# Side-chain changes in a nanobody against a helix-turn-helix protein

The target was a helix-turn-helix protein from the Terrabacteria group, possibly one domain of a longer chain, and the binder was a nanobody.

Target sequence: MLFGDYIRELRKARELTQDQLSNLTGIKKPYISRLENNHDNPPSEELLIRLAEALEVETYELILKAGKVPEDFKNLIIYDPEVYTFLVKKIKQSK

Starting nanobody: DVQLVESGGGLVQPGGSLRLSCAASESFRSIKNLAWYRQGPGEQRELVAVINRDGPTAYADSVKGRFTISRDNAKNMVYLLMSNLRPEDTAVYYCNRLRPGPWGQGTQVTVSS

Predicted structure:
Amino acid sequence: MLFGDYIRELRKARELTQDQLSNLTGIKKPYISRLENNHDNPPSEELLIRLAEALEVETYELILKAGKVPEDFKNLIIYDPEVYTFLVKKIKQSK
Amino acid sequence: DVQLVESGGGLVQPGGSLRLSCAASESFRSIKNLAWYRQGPGEQRELVAVINRDGPTAYADSVKGRFTISRDNAKNMVYLLMSNLRPEDTAVYYCNRLRPGPWGQGTQVTVSS
Repeated sequence: MLFGDYIRELRKARELTQDQLSNLTGIKKPYISRLENNHDNPPSEELLIRLAEALEVETYELILKAGKVPEDFKNLIIYDPEVYTFLVKKIKQSK
Repeated sequence: DVQLVESGGGLVQPGGSLRLSCAASESFRSIKNLAWYRQGPGEQRELVAVINRDGPTAYADSVKGRFTISRDNAKNMVYLLMSNLRPEDTAVYYCNRLRPGPWGQGTQVTVSS
């Protein structure tokens, strides 16, 4: 399932029109239309946070579904040695 | 999970006004979006209005300019002020999170023709 299809399904499950989603998120309706039709690259993290709030999904899950790494995850990798060590261990195990 | 109970429905004349209330059993400040839905006789349920915890709202086209949703996070109340009511607004009205269920008892609004 492409990311835009997933967003459209979430919007329909909430019974929102694109115009209503636009009003709830502050994202312009033409952008929402292009997003749902997979015409553009996935949105920035800022827009994904707004979408996740309006569509009532977990923010980190939506960001990951867009193929992006949340800023909070990057900060954990940089500043928490236990997280870094765990990820390196998992990478070595997968090779 | 927060329970939501609708009230304030009744019989009104066309052109009249009515305010629906929705009371939460506990704090709903963490709930992002609260909504009113309605289901008329023989109709499918439809979304009427949504309010986000930070203030943004959205409305069905059929009620824009006539209905106003509001929320009071301190009192854990959501309201729907309905003005210039029409017979087509006759329905059971439900308050819920922005999701397809589960549903409470609802509150009946009847606009007599």

All structures and effects on binding came from a computational model, and none was measured. Residues are numbered sequentially along each chain, without an antibody numbering scheme.

The site comprised two stretches of the target. One held helical A13 and R14, loop residues E15 and L16, and helical D19, Q20, N23 and L24. The other ran from helical A52, E53 and A54 into a loop at E56 and V57. At the start, the binder's CDR1 met the second stretch, CDR2 spanned target Q20, L24 and E53, and CDR3 lay against target R14.

Each mutant was made from the best design so far, called the template, and compared with it. Changes were carried forward only when a mutant became the new template.

## V to P at position 50

V to P at position 50 was predicted to be unfavorable for binding. The binder's V50, in CDR2, had rested against target L24, whereas the mutant could not be placed reliably on the target. Proline lacks a backbone NH and fits poorly in a strand, so it may have distorted this hydrophobic contact.

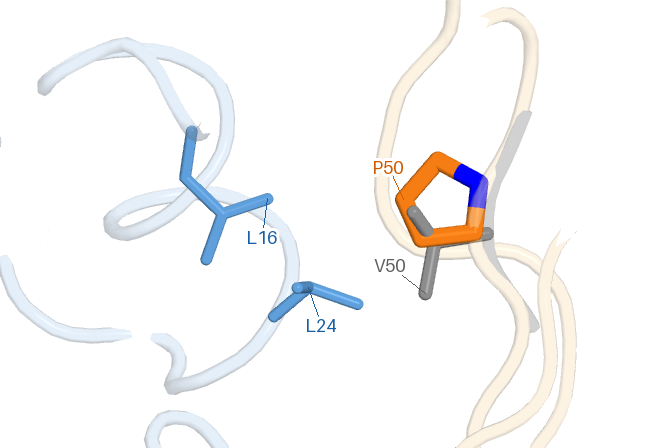
V to P at position 50, laid onto the template's pose near target L16 and L24, with the old side chain gray, the new one orange and target residues blue. The close-ups each come from a single predicted structure, whose polar contacts are dashed; the text goes by what most predictions agree on, which may be fewer bonds.

## K to N at position 32, P to I at 56 and P to Y at 100

Adding these three changes was expected to make binding weaker. The binder's K32 (CDR1) had lain against target E53, P56 (CDR2) against target L24, and P100 (CDR3) had grazed target R14. No dependable pose emerged. Losing a positive charge and two rigid prolines could have mattered, but the effects could not be separated.

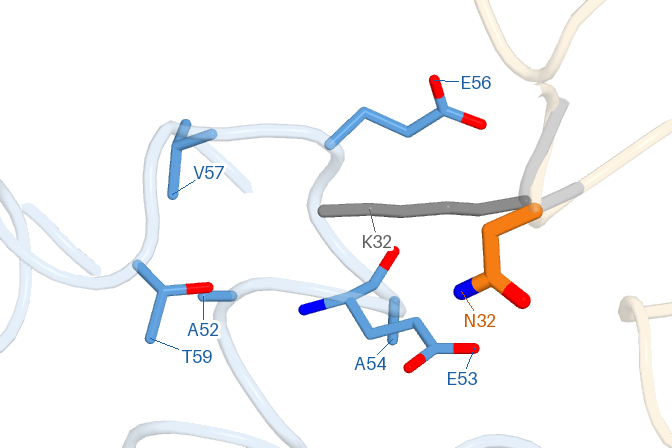
K to N at position 32, laid onto the template's pose near target A52, E53, E56 and V57.

## R to N at position 97

The mutant with R to N at position 97 showed reduced predicted binding. The binder's R97, in CDR3, had only brushed target E56, yet without it the pose was uncertain. Its charge may have helped attract this acidic region even without close contact.

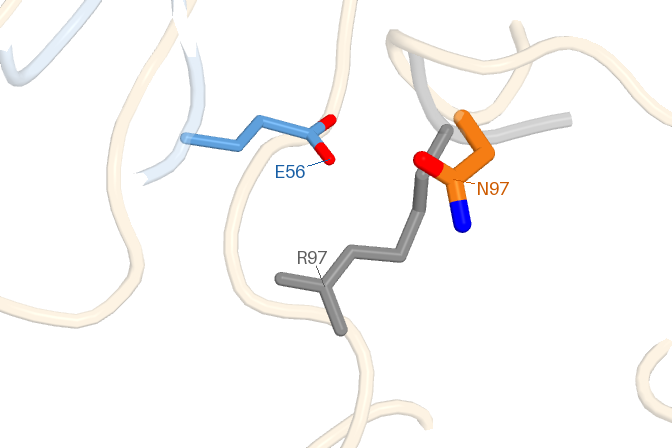
R to N at position 97, with target E56.

## T to S at position 57, Y to M at 59 and L to P at 98

Together these changes made computed binding weaker. In CDR2, T57 had lightly touched target N23 and L24, and the backbone of Y59 had hydrogen-bonded to target Q20. In CDR3, L98 had met target R14 through packing and a backbone hydrogen bond. The mutant had no reliable pose. Proline may have disturbed the CDR3 backbone, though any of the three could have been responsible.

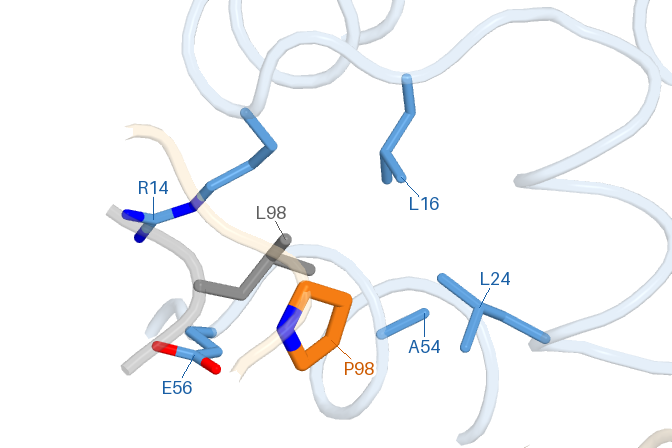
L to P at position 98, with target R14, L16, A54 and E56.

## R to L at position 97

In terms of predicted binding, R to L at position 97 made the binder inferior to the template. The slight contact with target E56 again gave way to an uncertain pose. Neither polar asparagine nor hydrophobic leucine could stand in for arginine, which suggested a need for its charge or reach.

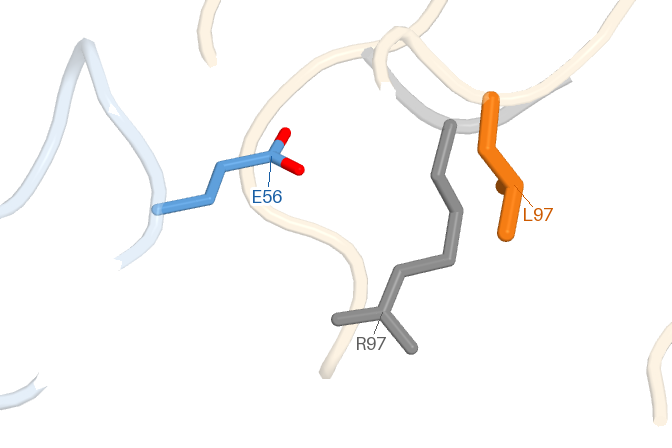
R to L at position 97, with target E56.

## T to D at position 57

T to D at position 57 was unfavorable for modelled binding. The binder's T57 had sat at the margin of target N23 and L24, and the mutant could not be docked with confidence. So light a contact explained little, although a branched threonine may support the CDR2 strand better than aspartate does.

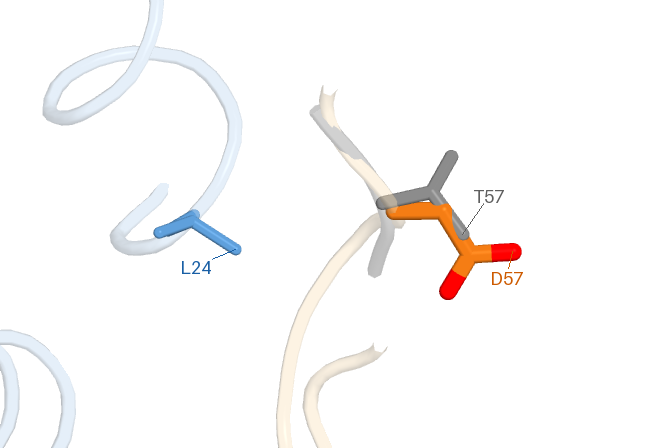
T to D at position 57, laid onto the template's pose beside target L24.

## K to R at position 32

Adding K to R at position 32 was predicted to make binding much tighter, and this mutant became the template. Lysine had simply packed against target E53. Arginine formed a salt bridge with E53, packed against both E53 and E56, and hydrogen-bonded to the target backbone at A52 and V57.

Both side chains are positive, so the gain probably came from the flat guanidinium group, which can donate several hydrogen bonds to carbonyls exposed at a helix end. It came even though the binder's framework L47 lost contact with target E15 and its D61 moved near the similarly charged target D19.

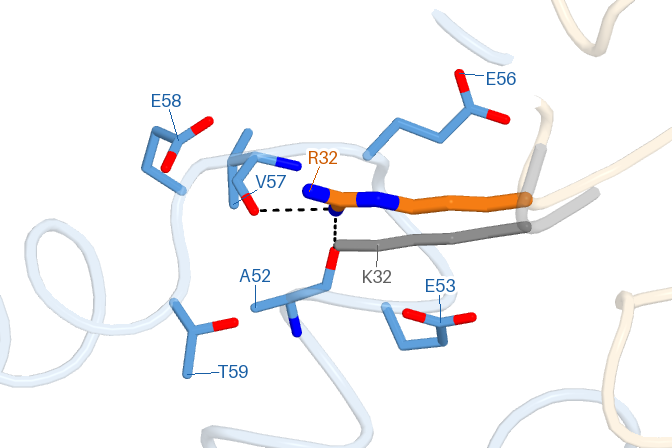
K to R at position 32, with target A52, E53, E56 and V57.

## Y to S at position 59

The mutant with Y to S at position 59 showed greatly reduced predicted binding and no trustworthy pose. The binder's Y59 had reached target Q20 through its backbone, which serine could also do, so the contact alone did not explain the loss. The ring may have held that backbone in place.

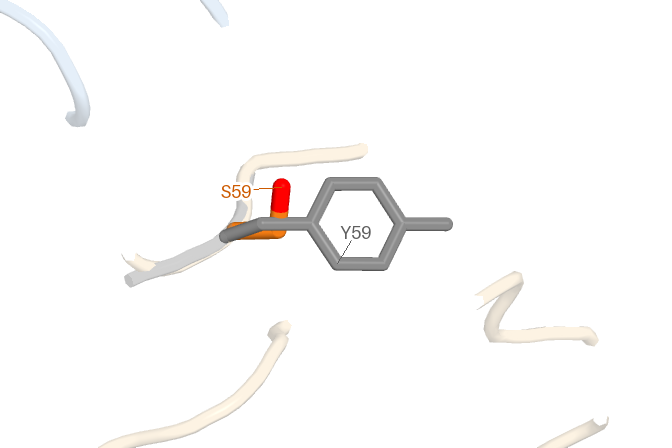
Y to S at position 59, with no target residue close enough to be drawn.

## N to D at position 33

N to D at position 33 made computed binding far weaker. The binder's N33, in CDR1, had hydrogen-bonded to the target backbone at E53 and A54, and to target E56 through both side chain and backbone. The mutant had no settled pose. Aspartate keeps the shape but swaps a hydrogen-bond donor for a negative charge, probably a poor match for carbonyls and glutamates.

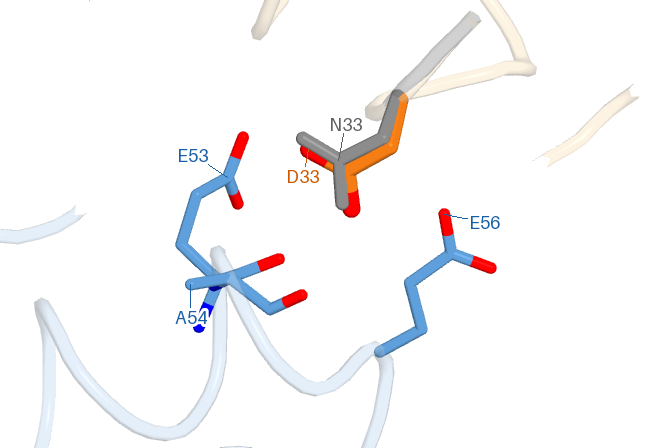
N to D at position 33, laid onto the template's pose near target E53, A54 and E56.

## N to Y at position 33

For binding the target, N to Y at position 33 was predicted to leave the binder far inferior to the template. The hydrogen-bond network with target E53, A54 and E56 gave way to an unreliable pose. Tyrosine can donate a hydrogen bond, but its hydroxyl probably lay too far out on too bulky a ring.

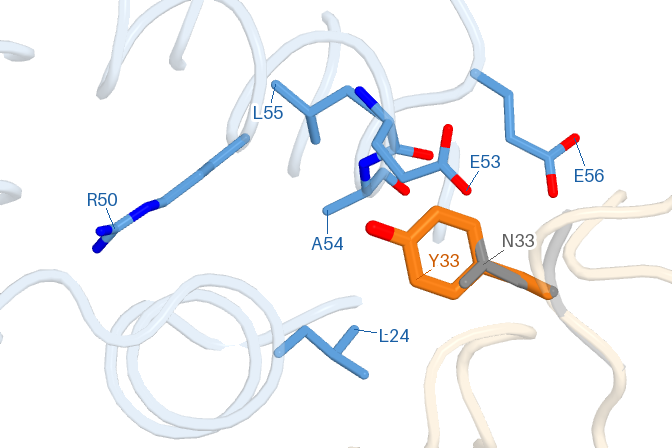
N to Y at position 33, laid onto the template's pose near target L24, E53, A54 and E56.

## T to F at position 57

T to F at position 57 was predicted to be highly unfavorable for binding. Where threonine had skimmed target N23 and L24, phenylalanine yielded no convincing pose. Crowding was possible, but aspartate had also fared poorly, as had serine among other changes, so threonine's shape may have been the common need.

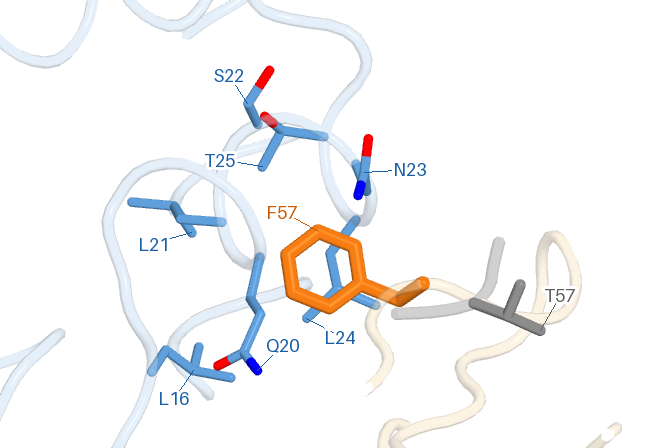
T to F at position 57, laid onto the template's pose near target Q20, N23 and L24.

## L to A at position 98

Adding L to A at position 98 was expected to make binding much weaker. In this template the binder's L98 had packed against target R14 and L16, while alanine hardly reached R14. The binder's R99 also came near the positive charge of target R14. A large hydrophobic side chain seemed necessary to cover the arginine's aliphatic stem and its surroundings.

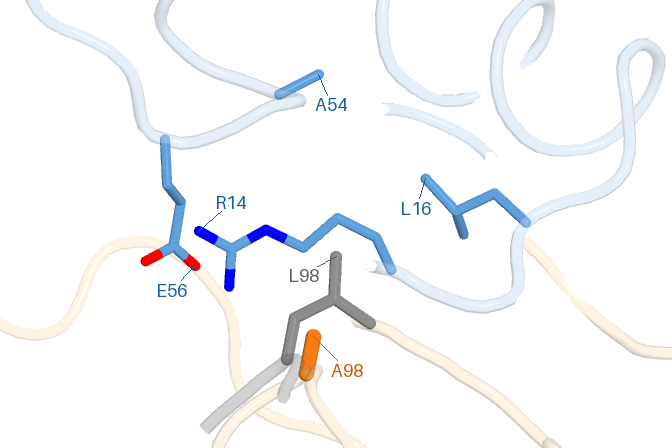
L to A at position 98, with target R14, L16, A54 and E56.

## N to M at position 52, D to E at 54 and A to V at 58

This triple CDR2 mutant showed reduced predicted binding. Position 52 traded a hydrogen bond with target E53 for packing on target L24. Position 54 no longer held its negative charge near target E53, and V58 added target N23 to the Q20 and L24 contacts of alanine. The binder's framework Y37 gained contacts with target R14 and E15, and its L47 with E15.

However, the binder's R32 lost its salt bridge to target E53, its hydrogen bond to A52 and its packing on E56. The new contacts apparently did not repay these losses, though no single change could be blamed.

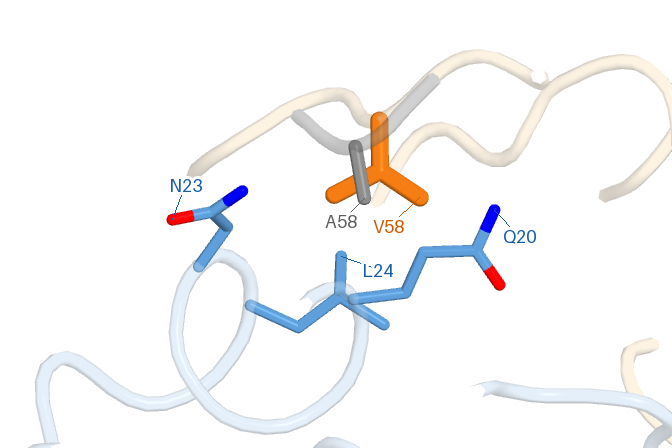
A to V at position 58, with target Q20, N23 and L24.

## N to I at position 33

N to I at position 33 made modelled binding far weaker, leaving no dependable pose. Isoleucine has no polar side-chain atoms, so it presumably could not reproduce the hydrogen bonds of asparagine to target E53, A54 and E56.

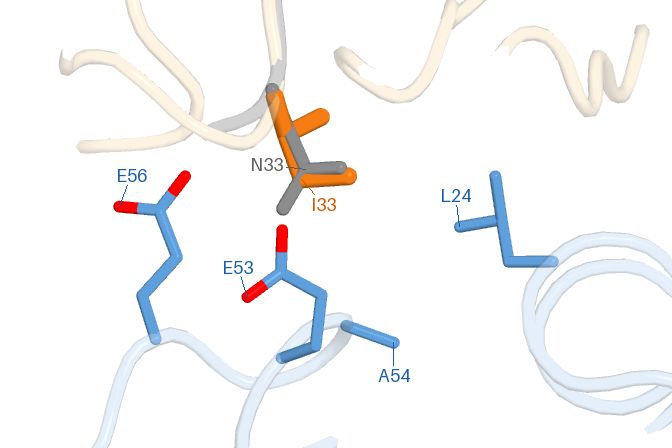
N to I at position 33, laid onto the template's pose near target E53, A54 and E56.

## L to D at position 98

In predicted binding, L to D at position 98 made the binder far inferior to the template. Leucine's packing on target R14 and L16 gave way to an uncertain pose. Although aspartate might have paired with R14, this result, like that for alanine, pointed to a need for hydrophobic bulk.

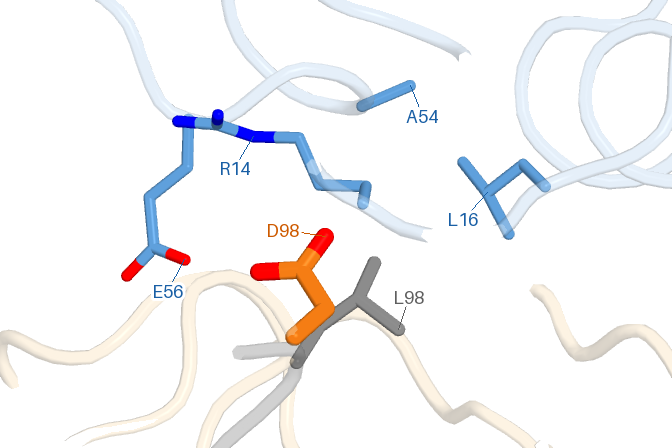
L to D at position 98, with target R14, L16, A54 and E56.

## R to S at position 29

R to S at position 29 was computed to be highly unfavorable for binding. Neither side chain at this CDR1 position touched the target consistently, so contacts gave no explanation. An effect on loop shape or long-range attraction was possible.

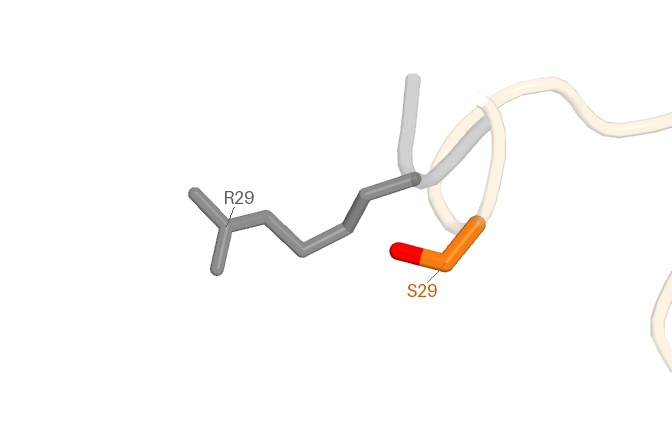
R to S at position 29, with no target residue close enough to be drawn.

## N to L at position 33

Adding N to L at position 33 was predicted to make binding much weaker, again without a reliable pose. Leucine resembles asparagine in outline but cannot make its side-chain hydrogen bonds to target E53, A54 and E56. With aspartate, tyrosine and isoleucine also disfavored, the position appeared to need a compact, neutral donor.

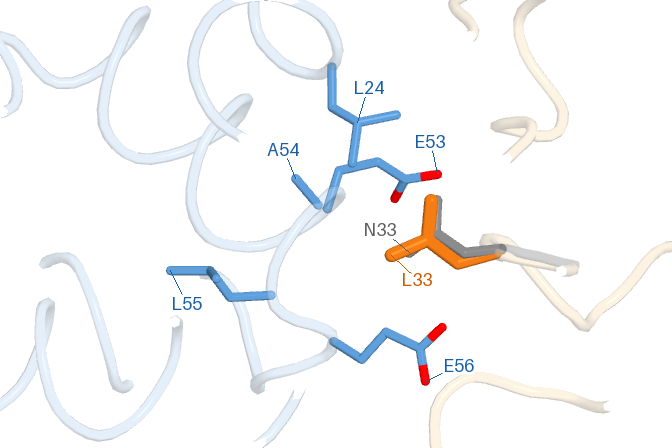
N to L at position 33, laid onto the template's pose near target E53, A54 and E56.

## L to I at position 98, R to K at 99 and P to K at 100

This triple CDR3 mutant showed improved predicted binding and became the template. The binder's I98 kept the packing on target R14 and exchanged target L16 for E56. R99 had only grazed target R14, whereas K99 packed against R14 and E56, despite sharing the charge of R14. P100 had brushed target A13 and E15, and K100 formed a salt bridge with E15. The added packing and charge pairing plausibly both helped, but no change was tested alone.

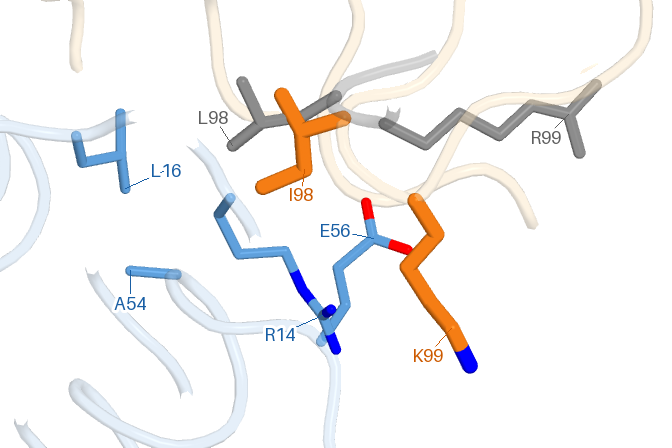
L to I at position 98 and R to K at 99, with target R14, L16, A54 and E56.

## D to G at position 54

D to G at position 54 made computed binding stronger, and the change was kept. The binder's D54, in CDR2, had placed a negative charge close to target E53, while glycine made no lasting contact. Relief of repulsion was the likely benefit, and glycine may also have eased the loop's turn. Glutamate had likewise lost this contact, but its companion changes had obscured any effect.

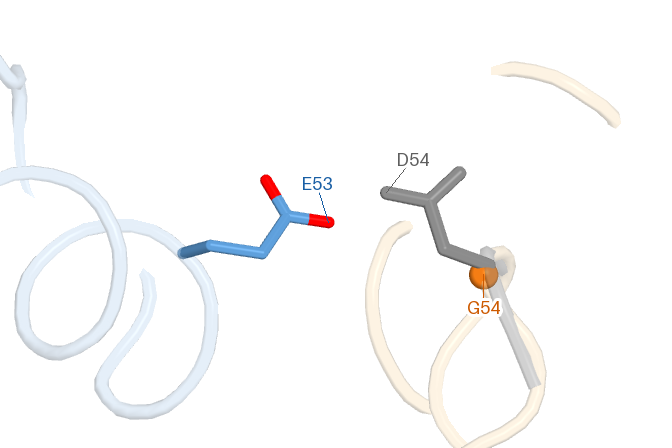
D to G at position 54, with target E53.

## What the target wants from a binder

The best design combined R32, G54, I98, K99 and K100. It was predicted to bind far better than the starting nanobody, with a confidently modelled interface.

Final nanobody: DVQLVESGGGLVQPGGSLRLSCAASESFRSIRNLAWYRQGPGEQRELVAVINRGGPTAYADSVKGRFTISRDNAKNMVYLLMSNLRPEDTAVYYCNRIKKGPWGQGTQVTVSS

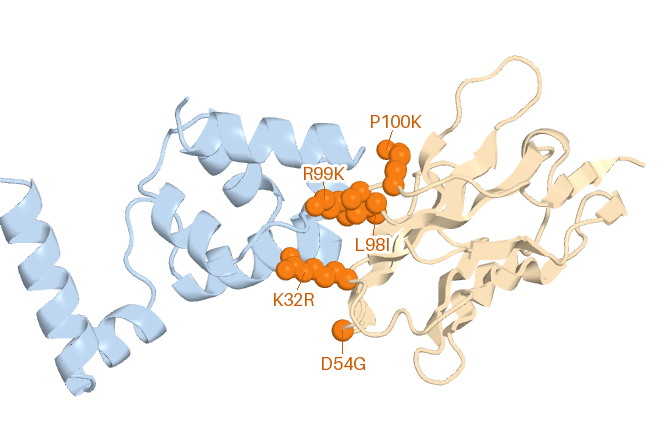
The whole final complex, with the target pale blue, the binder pale orange and the side chains that differ from the start as orange spheres.

The predictions favored hydrogen-bond donors and positive charges around the target's A52 to V57 stretch. Arginine at binder position 32 and asparagine at 33 engaged both the backbone and the glutamates there. The binder's N52 and R53 also met target E53, and its R97 formed a salt bridge with target E56 in the final model. At position 54, glycine was preferred to aspartate.

On the other stretch, the binder's V50, P56 and A58 covered target L24, the backbone of its Y59 bonded to target Q20, and its K64 paired with target D19. The predictions favored leucine or isoleucine at position 98 against target R14, with the isoleucine tested only alongside K99 and the K100 that reached target E15. Two like-charge pairs remained, binder D61 near target D19 and binder K99 near target R14.

The predictions argued against replacing N33, putting proline at 50, or placing a small or acidic residue at 98. They also favored keeping the binder's R29, T57, Y59 and R97, whose side chains mattered more than their sparse early contacts suggested.